Q: The target is a phage tail fiber from Enterobacteriaceae: MMHLKNIVAGNPKTPDQYQLTKKFGVVWLYDEDGKNWYEEQKNFAADTLKVAYDKSNIIVAINKDASKINPEGRSVVELPDITANRRADVSGRWMYYGEREQIIRRFIHRKNCASK

The starting nanobody, numbered sequentially along its chain, is: QVQLQESGGGLVQAGGSLRLSCAASGRTSSIDAYGWFRQAPGKEREFVAAIFTIFGITKYVDSVKGRFTISRDNSKNTVYLEMNSLKPEDTAVYYCGALDRATADIDEPSAYDYWGQGTQVTVSS

A model of the two together, with the target as the first chain:
Amino acid sequence: MMHLKNIVAGNPKTPDQYQLTKKFGVVWLYDEDGKNWYEEQKNFAADTLKVAYDKSNIIVAINKDASKINPEGRSVVELPDITANRRADVSGRWMYYGEREQIIRRFIHRKNCASK
Amino acid sequence: QVQLQESGGGLVQAGGSLRLSCAASGRTSSIDAYGWFRQAPGKEREFVAAIFTIFGITKYVDSVKGRFTISRDNSKNTVYLEMNSLKPEDTAVYYCGALDRATADIDEPSAYDYWGQGTQVTVSS
Repeated sequence: MMHLKNIVAGNPKTPDQYQLTKKFGVVWLYDEDGKNWYEEQKNFAADTLKVAYDKSNIIVAINKDASKINPEGRSVVELPDITANRRADVSGRWMYYGEREQIIRRFIHRKNCASK
Repeated sequence: QVQLQESGGGLVQAGGSLRLSCAASGRTSSIDAYGWFRQAPGKEREFVAAIFTIFGITKYVDSVKGRFTISRDNSKNTVYLEMNSLKPEDTAVYYCGALDRATADIDEPSAYDYWGQGTQVTVSS
């Protein structure tokens, strides 16, 4: 399962990438390992959920089509399309728990997440 | 290799609508953009619309803006051209093209490596 962490904007790295920025305003996006979001999204399986989460691990986007996700300032993880994962939404009540590679519901009381 | 097959052409009265389909097969995961082009008799092939597979960006020739919509169904490897408010000047053979590299030249026929056989669209007045 693919996982691109902490995706941020960076400079185009090839002449073709530069022209795409110049002509169409493409913003080039790289994960913390320098992997290109647009190239890496081709490696997602078509039948998986792609889940974007913010720096607080709150889920902010879910889609089977990675091209419909805005990954900037976020991390994107590929998860199985099963009932346990489909129950999540973008209400702000759902988090990605990286230590177990799971989607969890936020606590509804004084604390959002008891661990990190 | 990528193979492209257009369908959905036909005869329609001015003001009518058609939806063209372009089914892609083969190594489609390498395709970075699809384009629709058209060629009327005695004219050169001209750009109509294009869609990048990975940027969420479309481009249209000015004469079709607001009337034509390009879209893609990734699950079926199919690109569509929804044509509304058709005019006699839209009459042409419509071709689907594909690019297997990220390039800004999506409106240039010479940039496209793969082509379908075309589908005839005829708009009667």

A: All structures and binding effects here are computed predictions, not experimental measurements.

Q: The first step makes Ile106Ser and Asp107Glu in the nanobody's CDR3 loop. What happens?

A: The pair is predicted to bind far worse. Ile106 originally rests against the target's Phe24, and Asp107 only grazes its Lys23. The variant cannot be placed reliably, but small, polar serine plausibly makes a poor partner for an aromatic ring.

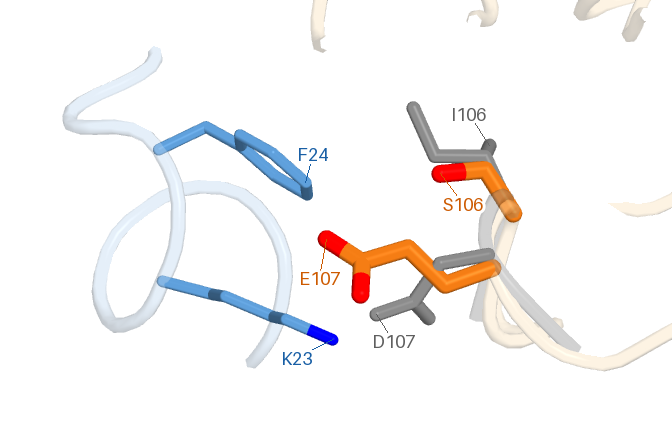
Ile106Ser and Asp107Glu overlaid on the earlier pose near Lys23 and Phe24, with old side chains gray, new ones orange and target residues blue. Dashes in these pictures mark polar contacts in a single prediction; only those that persist from model to model count as bonds in the text.

Q: What about Lys59Ile in CDR2 with Asp105Thr in CDR3?

A: That variant is much less likely to bind, by the model. Lys59 lies on the target's Phe24, close to the like-charged Lys23, which Asp105 brushes. Removing that repulsion might seem useful, but no dependable pose emerges to explain the result.

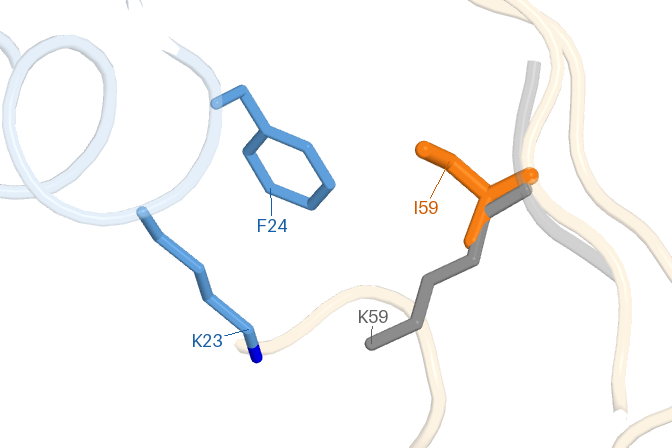
Lys59Ile overlaid on the earlier pose, beside target Lys23 and Phe24.

Q: And Ile54Thr with Phe55Arg, both in CDR2?

A: They are predicted to be very harmful. Ile54 normally meets the target's Tyr38 and Gln41, and Phe55 its Leu20, Val26, Trp28 and Tyr38. The new pose is uncertain, though a hydroxyl and a charge probably suit this largely hydrophobic patch badly.

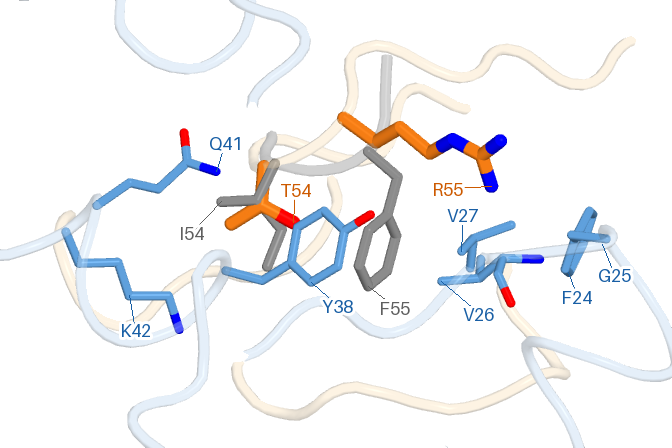
Ile54Thr and Phe55Arg overlaid on the earlier pose, near target Val26, Tyr38 and Gln41.

Q: How do Phe55Leu and, in CDR3, Ala102Leu fare?

A: They give a better predicted binder, which becomes the working design. Leu55 keeps the target's Val26 and Tyr38 but gives up Leu20 and Trp28. Leu102 takes over those two, where alanine made only glancing contact. The leucines appear to share the patch, though neither can be credited alone.

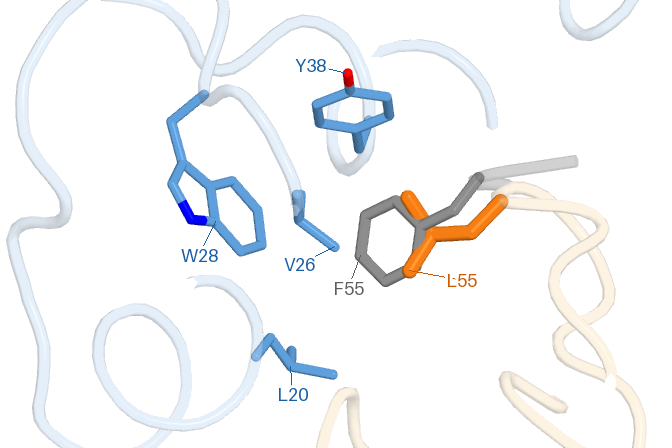
Phe55Leu among target Leu20, Val26, Trp28 and Tyr38.

Q: What follows from Ile54Val with Leu55Phe?

A: The pair is predicted to be harmless, with no clear gain, so the working design stays. Valine retains the target's Tyr38 and Gln41, while phenylalanine adds Trp28 to leucine's contacts. Both remain hydrophobic, which may explain the tolerance.

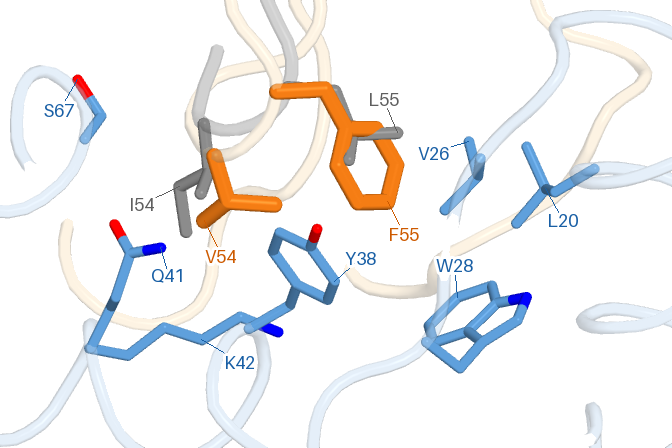
Ile54Val and Leu55Phe near target Val26, Trp28, Tyr38 and Gln41.

Q: Next come Ile57Val in CDR2 and Asp105Gln. What do they do?

A: They are expected to reduce affinity. Val57 still meets the target's Phe24, while Gln105 has no lasting partner in place of aspartate's faint touch on Lys23. The binder's Leu102 also loses the target's Leu20, so thinner hydrophobic packing may be responsible.

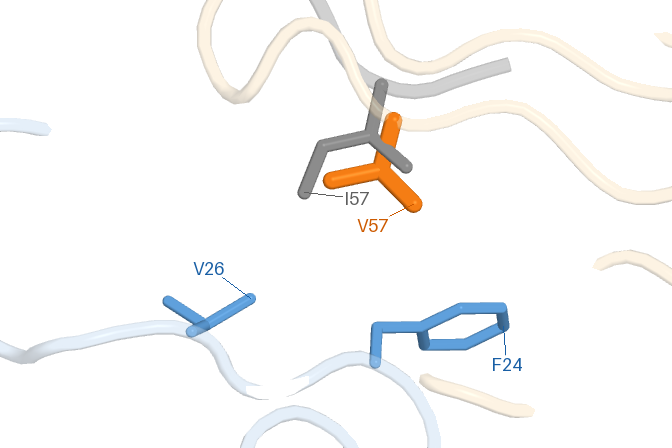
Ile57Val beside target Phe24 and Val26.

Q: How about Lys59Gly with Leu102Ile?

A: The result is a far poorer predicted binder. Glycine scarcely reaches the target's Phe24, and isoleucine, branching nearer the backbone, only skims the Leu20 and Trp28 that leucine covered. New backbone hydrogen bonds from binder Ala104 to target Asp16 and Lys23 apparently cannot compensate, and binder Asp105 now sits near the like-charged Asp16.

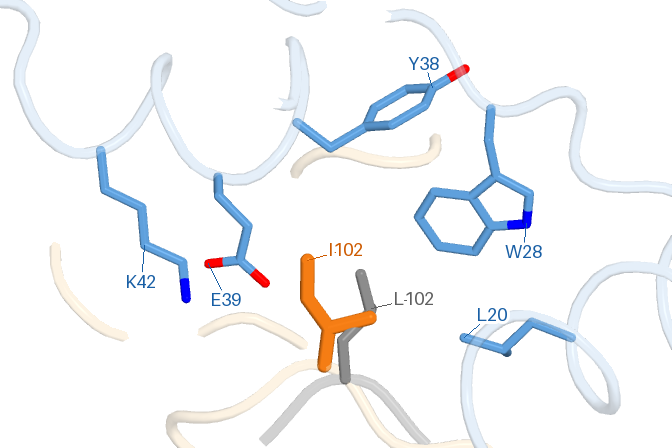
Leu102Ile near target Leu20 and Trp28.

Q: What comes of Ser30Arg in CDR1 with Asp105Leu?

A: This pair is expected to enhance affinity and joins the working design. Where serine just brushed the target's Lys42, arginine lies along it, despite their like charges, and hydrogen-bonds to Asn43. Leu105 has no consistent contact. Elsewhere, binder Ile54 leaves target Tyr38, and binder Arg101 gains a salt bridge to target Asp16. The new polar links may drive the gain, but the edits' shares are unknown.

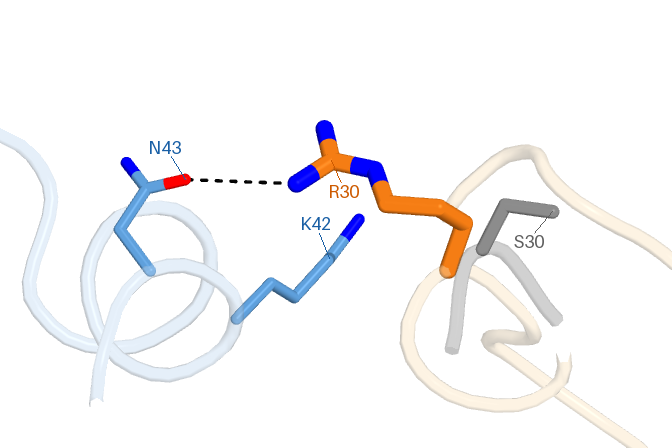
Ser30Arg beside target Lys42 and Asn43.

Q: On that background, what about Leu55Phe with Thr103Ala in CDR3?

A: The variant is predicted to bind much worse. Phenylalanine again reaches the target's Trp28, but binder Leu102 slips off target Leu20. Alanine, lacking a hydroxyl, also loses threonine's hydrogen bond to the target's Asp16. Either loss could matter.

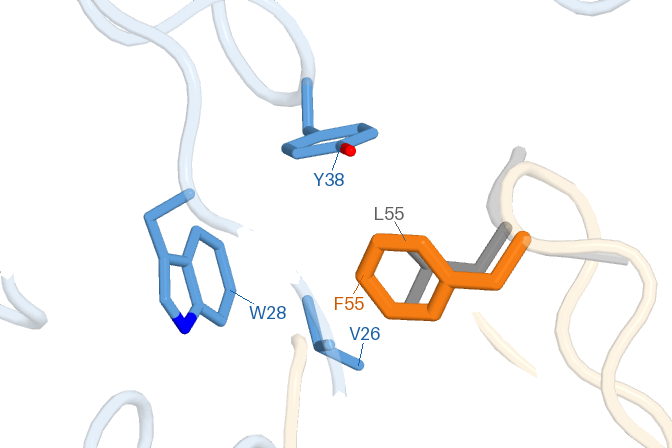
Leu55Phe beside target Val26, Trp28 and Tyr38.

Q: And Ile54Val with Leu55Phe, now that Arg30 and Leu105 are present?

A: This time the pair is predicted to be harmful. Position 54 trades the target's Lys42 for Tyr38, Phe55 adds Trp28, and binder Leu102 loses target Leu20, which it keeps with the same edits earlier. A substitution's effect seems to depend on the surrounding design.

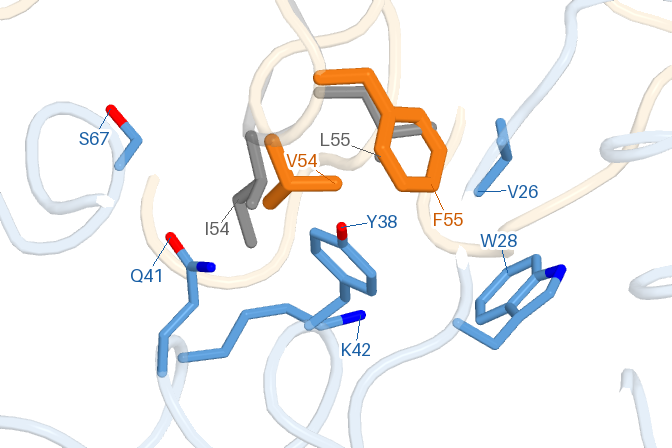
Ile54Val and Leu55Phe near target Trp28, Tyr38, Gln41 and Lys42.

Q: What if Ile54Val accompanies Phe52Tyr in CDR2?

A: That design is less likely to bind, by the model. Tyrosine keeps the target's Leu20 and Phe24, and valine again swaps Lys42 for Tyr38. The binder's Lys59 and Ile106 both lose target Phe24, perhaps because the added hydroxyl disturbs that cluster. At target Asp65, a salt bridge from framework Lys76 replaces a hydrogen bond from framework Asn74.

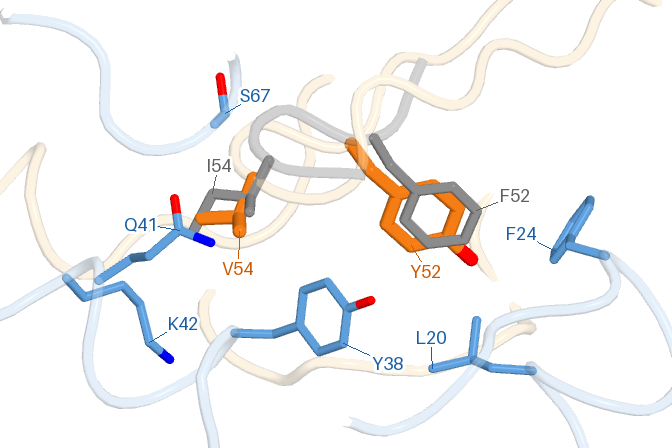
Phe52Tyr and Ile54Val near target Leu20, Phe24, Tyr38 and Gln41.

Q: And Ile54Val with Asp32Arg in CDR1?

A: They are expected to reduce affinity sharply. Asp32 forms a salt bridge with the target's Lys42 while lying near its like-charged Glu39; arginine reverses both relationships. Valine shifts as before, and binder Arg101 and Thr103 both lose target Asp16, which may cost more than the new bridge repays.

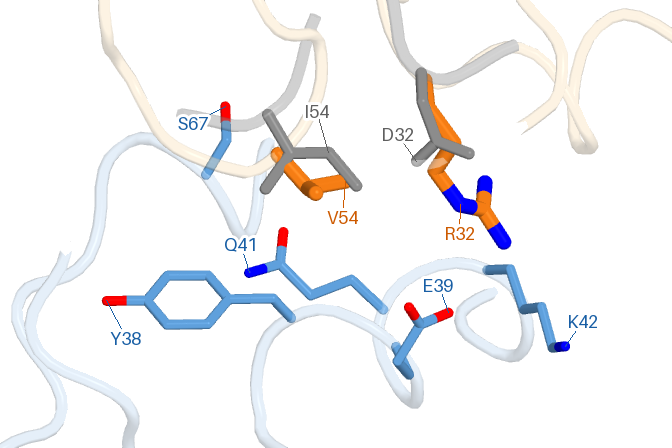
Asp32Arg and Ile54Val near target Tyr38, Glu39, Gln41 and Lys42.

Q: What do Ile54Gly and Leu55Thr do?

A: They make a poorer predicted binder. Glycine has no side chain to replace isoleucine's packing on the target's Gln41 and Lys42. Threonine still meets Val26 and Tyr38, though with less hydrophobic surface. Binder Thr103 also loses its hydrogen bond to target Asp16.

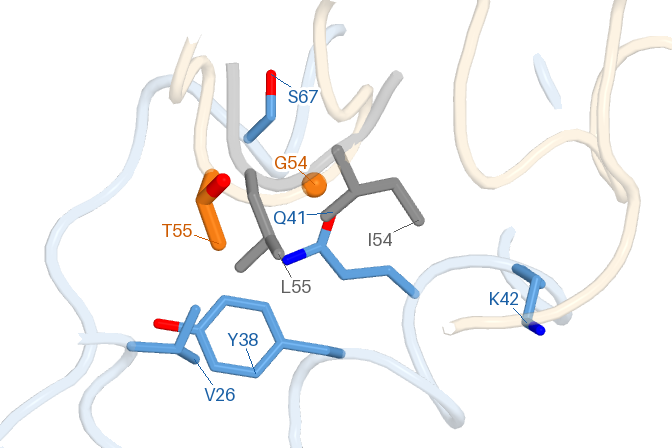
Ile54Gly and Leu55Thr near target Val26, Tyr38, Gln41 and Lys42.

Q: How does Leu55Met with Lys59Trp turn out?

A: It is predicted to bind worse. Methionine preserves leucine's contacts, tryptophan covers the target's Lys23 as well as Phe24, and binder Asp107 gains a salt bridge to that lysine. These gains do not explain the decline; the lost bond between binder Thr103 and target Asp16 might.

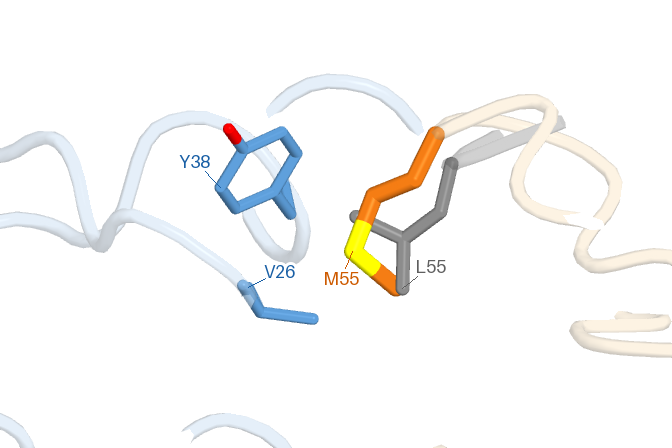
Leu55Met beside target Val26 and Tyr38.

Q: What about Ser29Val in CDR1 with Arg101Glu in CDR3?

A: The pair is predicted to be harmful. Valine sits more firmly than serine against the target's Lys42, but glutamate replaces the salt bridge to its Asp16 with two neighboring negative charges, a plausible cause. Binder Asn74 also loses its bond to target Asp65.

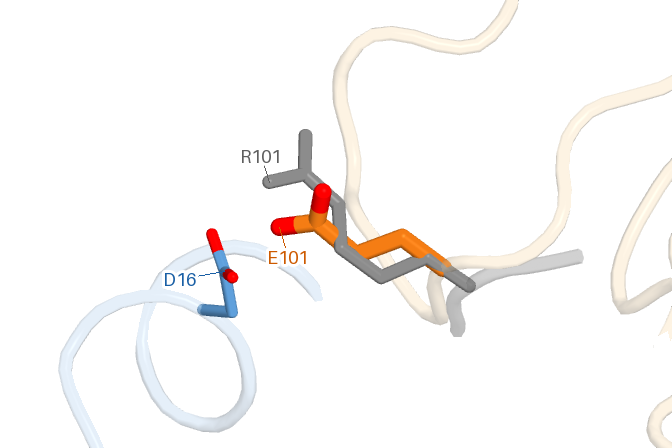
Arg101Glu beside target Asp16.

Q: And Asp32Glu with Ile54Gly?

A: That variant is far less likely to bind, by the model. Glutamate keeps the salt bridge to the target's Lys42 and avoids its Glu39, but glycine only grazes the surface that isoleucine covered. That lost packing, and renewed repulsion between binder Lys59 and target Lys23, may outweigh a new hydrogen bond from binder Thr53 to target Lys42.

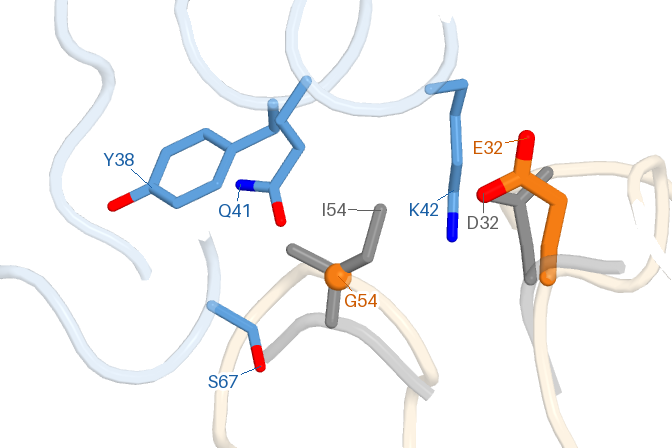
Asp32Glu and Ile54Gly near target Tyr38, Gln41 and Lys42.

Q: Which design is best overall?

A: The working design carrying Ser30Arg, Phe55Leu, Ala102Leu and Asp105Leu is predicted to bind far better than the start, with moderate confidence in its interface. Its sequence is: QVQLQESGGGLVQAGGSLRLSCAASGRTSRIDAYGWFRQAPGKEREFVAAIFTILGITKYVDSVKGRFTISRDNSKNTVYLEMNSLKPEDTAVYYCGALDRLTALIDEPSAYDYWGQGTQVTVSS

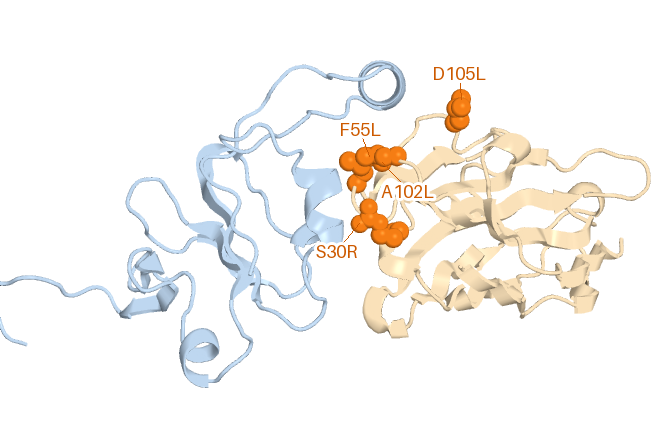
The final complex, with the target pale blue, the binder pale orange and side chains that differ from the start as orange spheres.

Q: What does this target want from a binder?

A: The predictions favor a hydrophobic core. Binder Phe52, Ile57, Ile106 and the long side chain of Lys59 gather on the target's Phe24. Leucines at binder positions 55 and 102 cover its Val26, Tyr38, Leu20 and Trp28, while binder Ile54 rests on its Gln41 and Lys42.

Around that core, they favor matched polar partners: positive Arg101 and hydrogen-bonding Thr103 for the target's Asp16, negative Asp32 for its Lys42, and the long Arg30 reaching its Asn43.

They disfavor glycine or new polar groups in the core, charge reversals at binder positions 32 and 101, and changes that pull binder Leu102 off target Leu20 or break the links to target Asp16. Because the edits come in pairs, these preferences for individual positions remain inferences.